Mutating a nanobody against a bed bug rhodanese domain

A surface that mixes hydrocarbon side chains, charged groups and exposed backbone poses a chemical problem: a binder must cover the nonpolar parts while supplying partners for the polar groups it takes out of water. Such a site was presented by a rhodanese domain-containing protein from Cimex lectularius. All structures and binding changes described here came from computation, not from the laboratory.

Target sequence: MSFVKTVKTIVLLSFPKKISNLAVPRVAMKSSVIKPSVYSSVFLPTRSMAEGQKTKTVAIEELLALAEKMSDPSVNALIIDVREPNEISETGIIPGGVNIPLGTVKAAMELPPDEFLSKYGKKKPDLDTKIIVSCRSGKRSTDAYQCLEKLGYTNLLNYDGGWLGYDKYKKEKCS

Starting nanobody sequence: DVQLQASGGGSVQAGGSLRLSCVASQNIDSFDNIGWYRQVPGSQRERVALIVSGKINYAGSVEGRFTISRDNAKNSIYLQMNNLKPEDSAVYYCRALLGRTYWGQGTQVTVSS

Computed backbone of the complex, before any changes:
């Protein structure tokens, strides 16, 4: 599976105006058409529905640095892998992560703290705990991110490379 | 979903031995925290023996008498219990942790004086 981080975040966007997206042809008979609006969101991003689906992402290097610290119980962070349990059994999980399948995220966050700890082996996060979500390739983690936002979590990151990206990175660093 | 099936419990006289087995429904090679807990009625489950990232950890009350092992080819975890004492009587549960906790059904061990 390709490691294309598609940020479904934008390519958005504009009409034939380049300026909004498509360049609207400008009449060039007057010099006043020359505006240095060369730069505008119009030619970098494309607009799309992805704007409503943007998540704050995290690079694999930051994810790995956090994972190294996860054995320390004073670290106020959680890595959530939202794949199904059979996927985890086949591949393993990013070290320090917990497995909360996407369809159960809301129910898991509604557990009392002692039940969360018993079920997942990690302290239930507070609303401001740093939470990184991950899945296989990034699609399910985007949905999990949005679910957690609706539940009131304020310090969320999406690792949209997923297990595939982690595994590829690990193999390329295999020395 | 991972399912764990424990077996091998039974009744034995003090000083005797039993061997518990736990078979997983899926490959357990990736599991880095697996082992055995036990529970006496009215108490919380307590750790008996775990393999955590390849390192074996025993409760002090069973060290030297119990031996945990795993056989990944058979998706199995074992607990050899020697020199059993009446206080070892409990329901024994296998447990696996990989991102979340999986429990087996218990198997009863009863040790008579």
């Amino acid at each position: 599976m390709s490691f294309v981080k598609t940020v479904k975040t934008i390519v958005l966007l504009s009409f034939p105006k380049k300026i909004s997206n498509l360049a609207v042809p400008r009449v060039a008979m007057k010099s006043s058409v020359i505006k240095p609006s060369v730069y505008s969101s119009v030619f970098l991003p494309t607009r799309s529905m992805a704007e409503g689906q943007k998540t704050k992402t995290v690079a694999i290097e930051e994810l790995l640095a956090l994972a190294e610290k996860m054995s320390d119980p004073s670290v106020n962070a959680l890595i959530i892998d939202v794949r199904e349990p059979n996927e985890i059994s086949e591949t393993g999980i990013i070290p320090g992560g917990v497995n909360i399948p996407l369809g159960t995220v809301k129910a898991a966050m509604e557990l009392p703290p002692d039940e969360f700890l018993s079920k997942y082996g990690k302290k239930k996060p507070d609303l401001d705990t740093k939470i990184i979500v991950s899945c296989r390739s990034g699609k399910r983690s985007t949905d999990a991110y949005q679910c957690l936002e609706k539940l009131g979590y304020t310090n969320l990151l999406n690792y949209d490379g997923g297990w595939l990206g982690y595994d590829k990175y690990k193999k390329e660093k295999c020395s | 979903d991972v399912q764990l099936q424990a077996s091998g419990g039974g009744s034995v006289q003090a000083g005797g031995s039993l061997r518990l087995s736990c078979v997983a429904s899926q490959n357990i090679d990736s599991f880095d925290n697996i082992g055995w807990y036990r529970q006496v009625p009215g108490s919380q489950r307590e750790r008996v023996a775990l393999i955590v990232s390849g390192k074996i950890n025993y409760a002090g009350s069973v060290e030297g008498r119990f031996t945990i092992s795993r056989d990944n080819a058979k998706n199995s975890i074992y607990l050899q219990m020697n020199n059993l004492k009446p206080e070892d009587s409990a329901v024994y549960y296998c447990r696996a942790l990989l991102g979340r906790t999986y429990w087996g059904q218990g198997t009863q061990v009863t040790v008579s004086s």

Residues are numbered sequentially along each chain, not by an antibody convention. At the start, the nanobody's CDR3 loop made most of the contacts. Its Leu98 lay against target Ile88 and Ile93, Gly99 formed a backbone hydrogen bond with target Asn99, Arg100 rested on target Tyr120, and Thr101 bonded to the backbone of target Ser118 and Lys119. In CDR1, Gln26 touched target Ser89. Each design was compared with its parent, the best design up to that point. Mutated residues always belong to the nanobody.

1. The first design put asparagine in place of Leu97, valine in place of Leu98 and glycine in place of Arg100, all in CDR3. Were these adopted, the target was predicted to be held more weakly. No reliable complex emerged. Shortening Leu98 and stripping Arg100 plausibly withdrew cover from target Ile88, Ile93 and Tyr120, though the mutations were not separated.

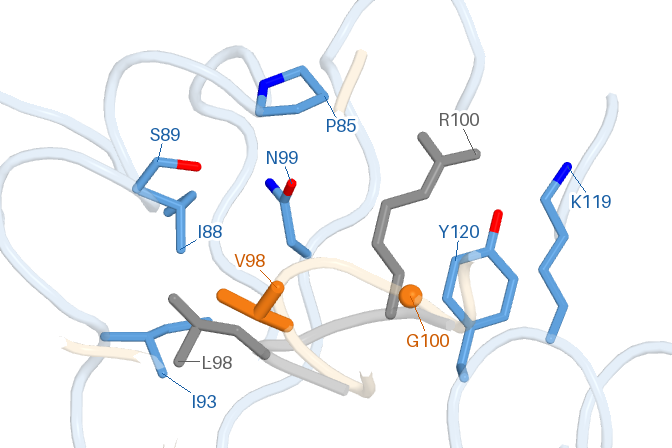
Glycine at 100 and valine at 98, laid onto the parent's pose near target Ile88, Ile93 and Tyr120, with old side chains gray, new ones orange and target residues blue. Throughout, dashed lines are the polar contacts of just the one model drawn; the text follows the consensus of the predictions, so the two can differ.

2. Arginine in place of Ser53, lysine in place of Gly99 and isoleucine in place of Thr101 were, as far as predicted binding went, detrimental. The placement became uncertain. Ser53, in CDR2, had no stable contact to lose, but Gly99 and Thr101 both bonded to target backbone, an approach that larger side chains may have obstructed.

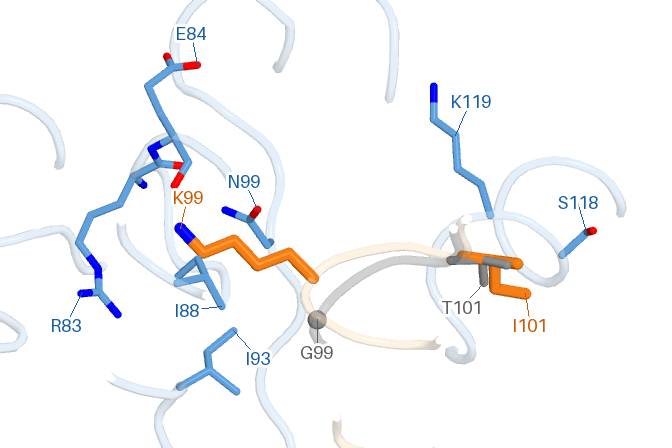
Isoleucine at 101 and lysine at 99, laid onto the parent's pose near target Asn99, Ser118 and Lys119.

3. With leucine in place of Gly99, isoleucine in place of Arg100 and phenylalanine in place of Tyr102, the modelled grip on the target loosened. No pose was well supported. Removing the positive charge near target Lys119 evidently did not rescue this combination, and leucine may have crowded the backbone bond to target Asn99.

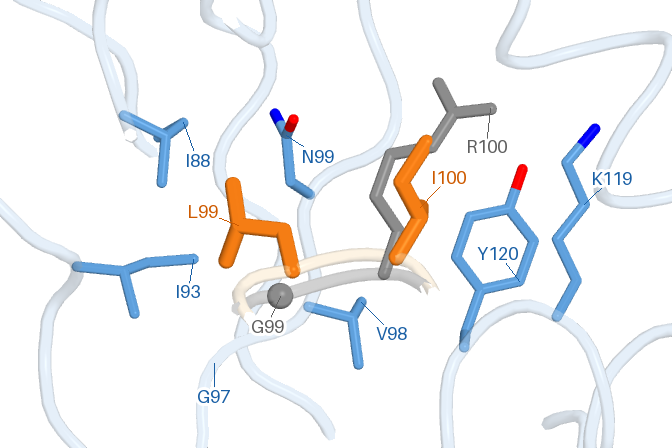
Isoleucine at 100 and leucine at 99, laid onto the parent's pose near target Asn99, Lys119 and Tyr120.

4. For leucine in place of Asn27, tyrosine in place of Phe31 and isoleucine in place of Leu98, predicted affinity declined from the parent's. The model found no dependable arrangement. Only Leu98 had been in regular contact, with target Ile88 and Ile93, so its altered branching was one suspect; a change in CDR1 shape was another.

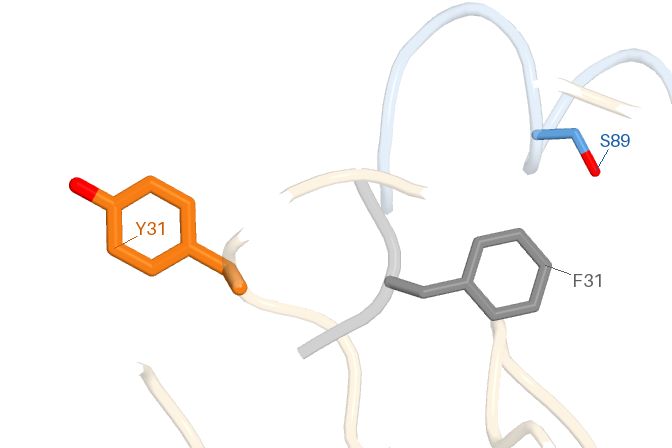
Tyrosine in place of Phe31, laid onto the parent's pose near target Ser89.

5. Given valine in place of Thr101, the model expected improved binding. Valine has nearly threonine's shape, with a methyl replacing the hydroxyl. The pose shifted and the side-chain bonds to the backbone of target Ser118 and Lys119 disappeared, while the backbone bond and packing with Lys119 remained. A nonpolar group probably suited the hydrocarbon stem of that lysine better. This design became the parent.

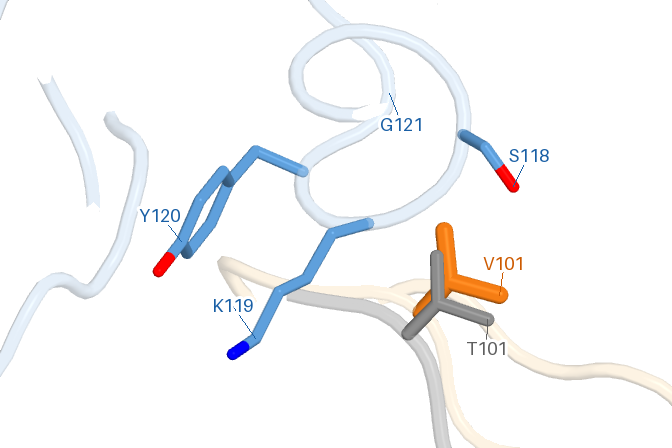
Valine in place of Thr101, beside target Ser118, Lys119 and Tyr120.

6. Should proline be adopted in place of Leu98, the prediction ran, the target would be held far more weakly. Leucine had covered target Ile88, and the variant had no credible pose. Proline shortens the side chain and constrains the backbone, which this parent apparently could not accommodate.

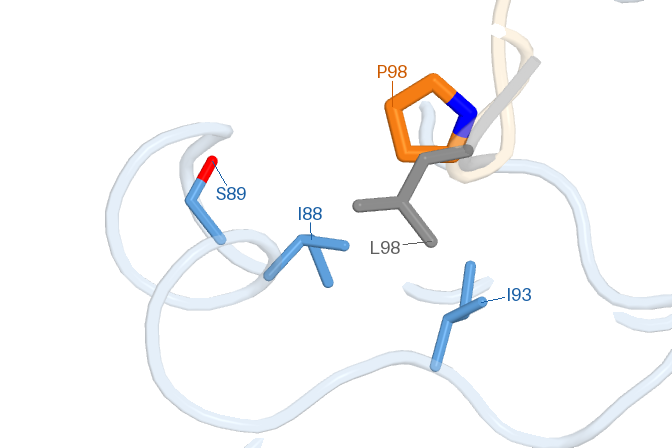
Proline in place of Leu98, with target Ile88, Ser89 and Ile93.

7. As far as computed binding went, tryptophan in place of Asp32 was about neutral. The CDR1 aspartate had made no lasting contact, whereas the indole lay against target Pro95, Gly96 and Lys122. In the shifted pose, Leu98 also reached target Gly92 and Ile93, and Val101 reached target Tyr120. The contacts did not explain the lack of gain, and the parent was kept.

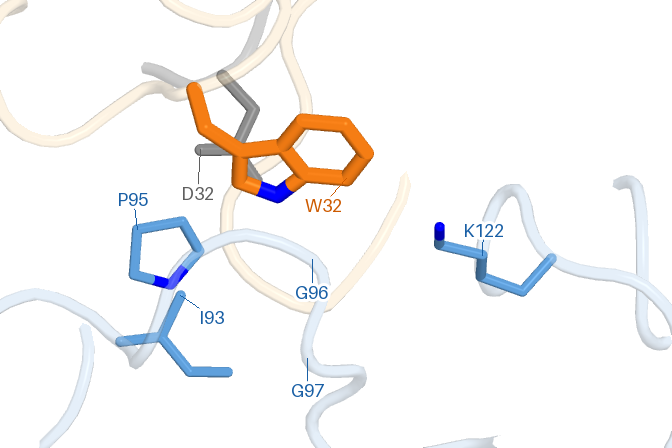
Tryptophan in place of Asp32, with target Pro95, Gly96 and Lys122.

8. With asparagine in place of Ser30, glutamate in place of Ser53 and glutamine in place of Arg100, the predicted grip neither tightened nor loosened appreciably. As the pose moved, Asn30 made new bonds to the backbone of target Ser89 and Glu90, while Glu53 found no partner. Gln100 shed the positive charge near target Lys119, still lay on target Tyr120 and bonded to the backbone of target Asn99. None of these mutations was carried forward from this design.

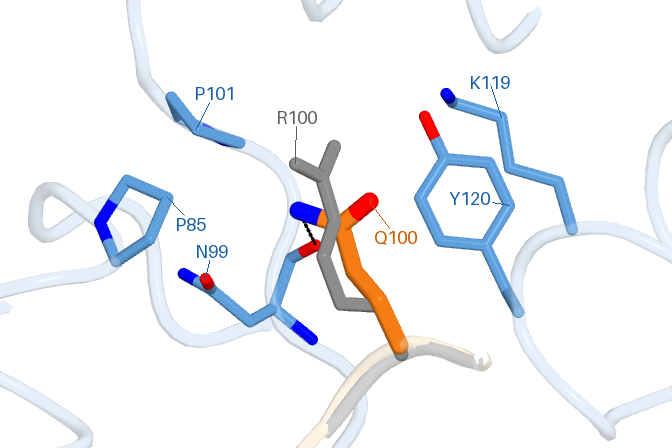
Glutamine in place of Arg100, with target Asn99, Lys119 and Tyr120.

9. For asparagine in place of Ser30, glutamate in place of Ser53 and phenylalanine in place of Tyr102, computed affinity fell below the parent's. In an altered pose, Asn30 bonded to the backbone of target Ser89 and touched target Gly92. Glu53 remained unengaged, and Phe102 lost tyrosine's faint contact with target Pro85. These small changes gave no clear reason for the decline.

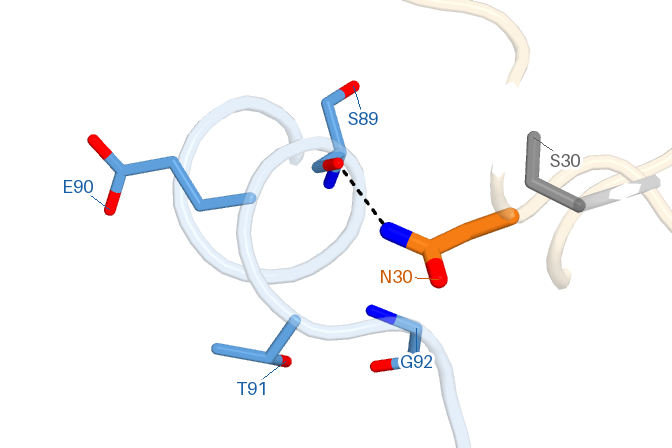
Asparagine in place of Ser30, with target Ser89, Glu90 and Gly92.

10. Given aspartate in place of Leu97, alanine in place of Leu98 and phenylalanine in place of Arg100, the model expected greatly diminished binding. It could not place the nanobody with confidence. Possible causes included a charge where leucine had grazed target Tyr120 and Gly121, lost cover of target Ile88, and a rigid ring where arginine had lain on Tyr120.

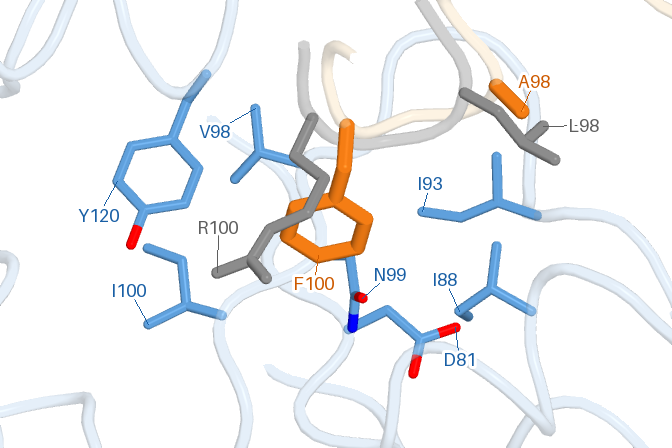
Phenylalanine at 100 and alanine at 98, laid onto the parent's pose near target Ile88, Ile93 and Tyr120.

11. Were asparagine adopted in place of Ser30, tryptophan in place of Asp32 and phenylalanine in place of Tyr102, the target was predicted to be held more tightly. Asn30 bonded to the backbone of target Ser89 and touched target Gly92, Trp32 covered target Pro95 and Gly96, and Phe102 made no stable contact. The pose shifted, bringing Leu98 onto target Gly92 and Val101 onto target Tyr120. Neither CDR1 mutation had brought a gain in earlier designs, so they may have worked together, although a role for Phe102 was not excluded. All three entered the new parent.

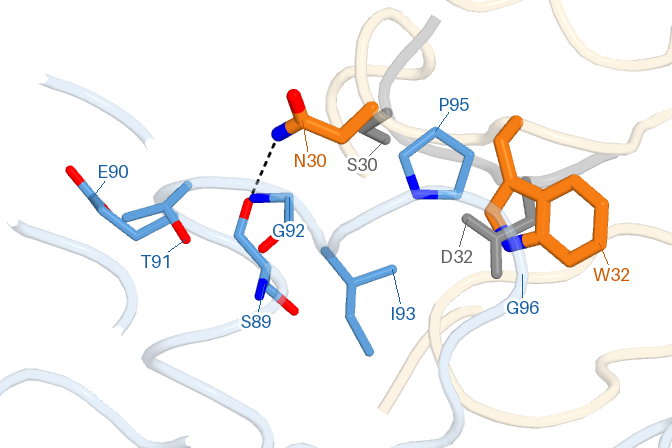
Tryptophan at 32 and asparagine at 30, with the old nanobody laid onto the new pose near target Ser89, Gly92, Pro95 and Gly96.

12. Aspartate in place of Asn30, asparagine in place of Arg95 and alanine in place of Gly99 were strongly detrimental to predicted binding. No convincing complex formed. Aspartate cannot donate a hydrogen bond as Asn30 probably did to target Ser89, and even a methyl might have hindered the approach to target Asn99. Arg95, in CDR3, had only brushed target Gly121, but could not be cleared of blame.

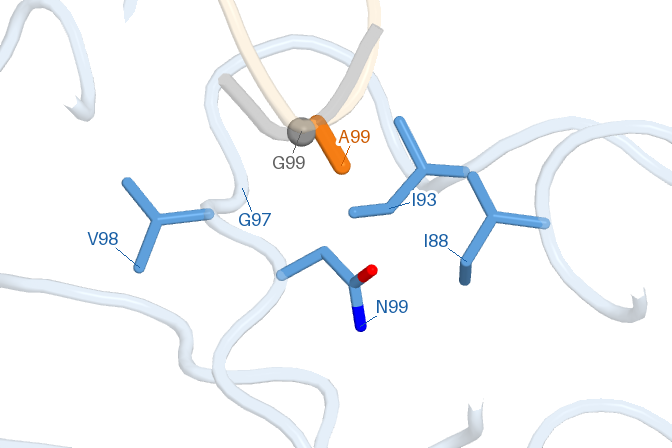
Alanine in place of Gly99, laid onto the parent's pose near target Gly97, Val98 and Asn99.

13. With tyrosine in place of Gln26, serine in place of Asn30 and isoleucine in place of Leu98, the modelled grip loosened sharply. The pose was no longer dependable. The two amides had both bonded to target Ser89, and leucine had covered target Ile88, Gly92 and Ile93, so one stretch of the target may have lost several supports at once.

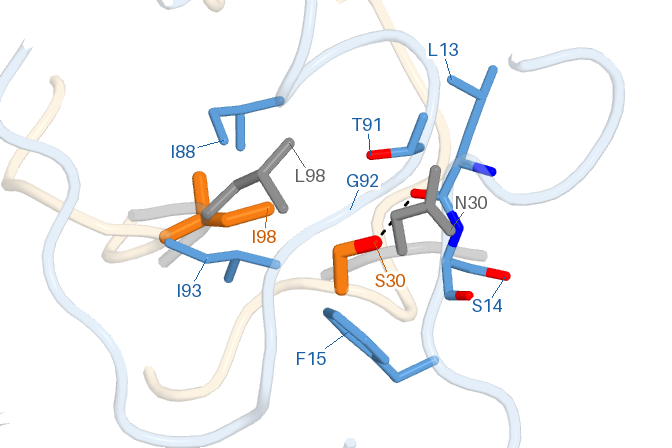
Serine at 30 and isoleucine at 98, with target Ile88, Thr91, Gly92 and Ile93.

14. For tyrosine in place of Arg95, predicted affinity dropped far below the parent's. No trustworthy pose remained. Arginine's marginal contact with target Gly121 did not account for this; it may instead have supported the shape of CDR3.

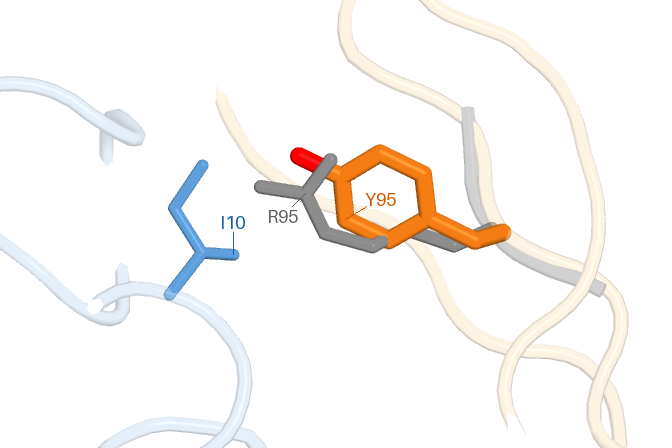
Tyrosine in place of Arg95, laid onto the parent's pose, with target Ile10.

15. Given isoleucine in place of Phe31, glutamate in place of Ser53 and proline in place of Leu98, the model expected improved binding. The pose shifted: Glu53 settled against target Pro95, which serine had only grazed, and Arg100 packed against target Lys119. Ile31, like phenylalanine, made no stable contact, and Pro98 only skimmed target Ile88 and Ile93. Proline had been very costly in design 6, so its effect apparently depended on its surroundings; perhaps the CDR1 contacts now made leucine dispensable. The three were carried forward together as the parent.

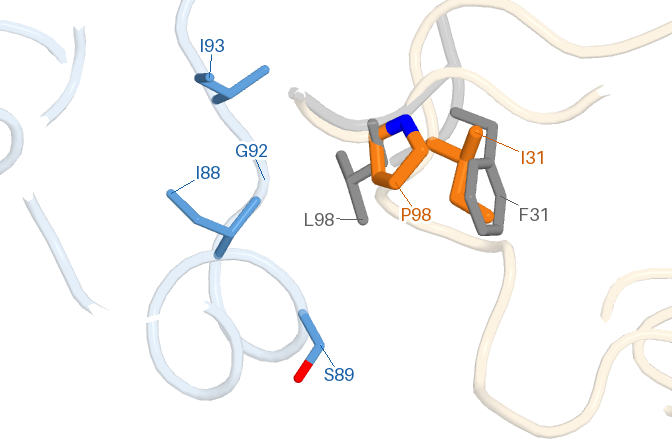
Proline at 98 and isoleucine at 31, with target Ile88, Gly92 and Ile93.

16. Should serine be adopted in place of Val101, the target was expected to be held far more weakly. Valine had bonded through its backbone to target Lys119 and packed against that residue and target Tyr120; serine gave no reliable pose. Together with design 5, this suggested that nonpolar bulk mattered more here than a hydroxyl.

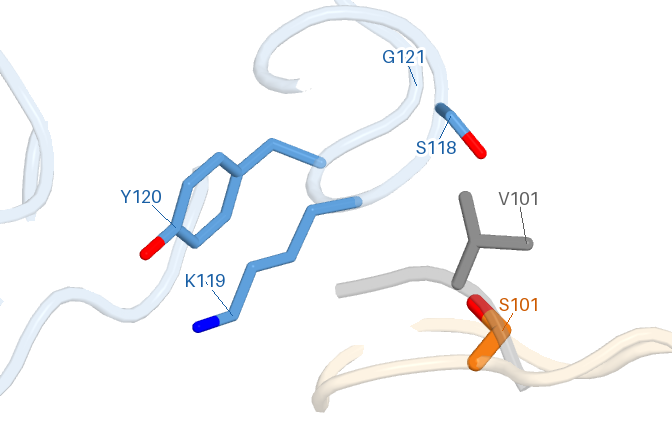
Serine in place of Val101, laid onto the parent's pose near target Lys119 and Tyr120.

17. As far as predicted binding went, tyrosine in place of Arg100 was severely detrimental. The model no longer settled on a complex. Arginine had lain along target Lys119 and Tyr120, and a stiff ring probably could not follow the same path. Flexible glutamine had been tolerated in design 8, though alongside other mutations.

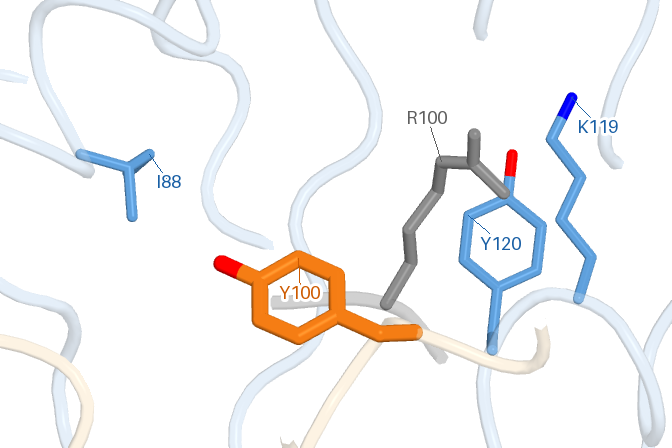
Tyrosine in place of Arg100, laid onto the parent's pose near target Ile88, Lys119 and Tyr120.

Design 15 was the best overall. Its predicted binding far exceeded that of the start, although the modelled interface was only moderately certain. It carried Asn30, Ile31, Trp32, Glu53, Pro98, Val101 and Phe102.

Final nanobody sequence: DVQLQASGGGSVQAGGSLRLSCVASQNIDNIWNIGWYRQVPGSQRERVALIVEGKINYAGSVEGRFTISRDNAKNSIYLQMNNLKPEDSAVYYCRALPGRVFWGQGTQVTVSS

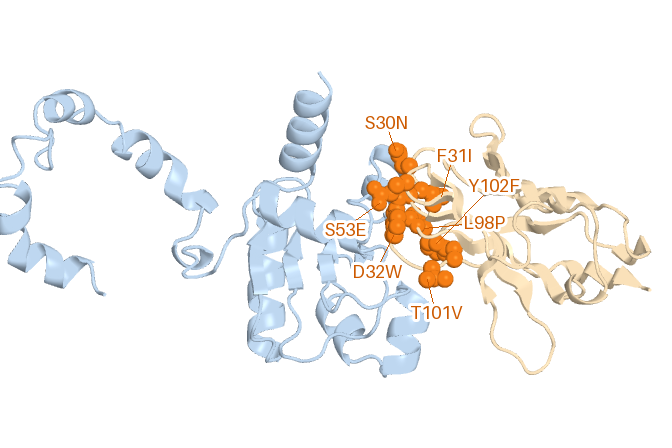
The whole final complex, with the target pale blue, the nanobody pale orange and side chains that differ from the start as orange spheres.

The predictions favored a CDR3 that bonded backbone to backbone with this target, through Gly99 to target Asn99 and Val101 to target Lys119. Position 101 preferred a compact, branched, nonpolar side chain against target Lys119 and Tyr120, and position 100 a flexible, unbranched one against Tyr120. Beyond CDR3, they favored a combination: an amide at 30 for the backbone of target Ser89 and Glu90, a broad ring at 32 over target Pro95 and Gly96, and glutamate at 53 beside Pro95.

The predictions argued against serine at 101 and tyrosine at 95 or 100. Every replacement of Gly99 also fared badly, though none was tested alone. Proline at 98 was favored only in the company of the CDR1 and CDR2 mutations, and added contacts alone did not guarantee better predicted binding.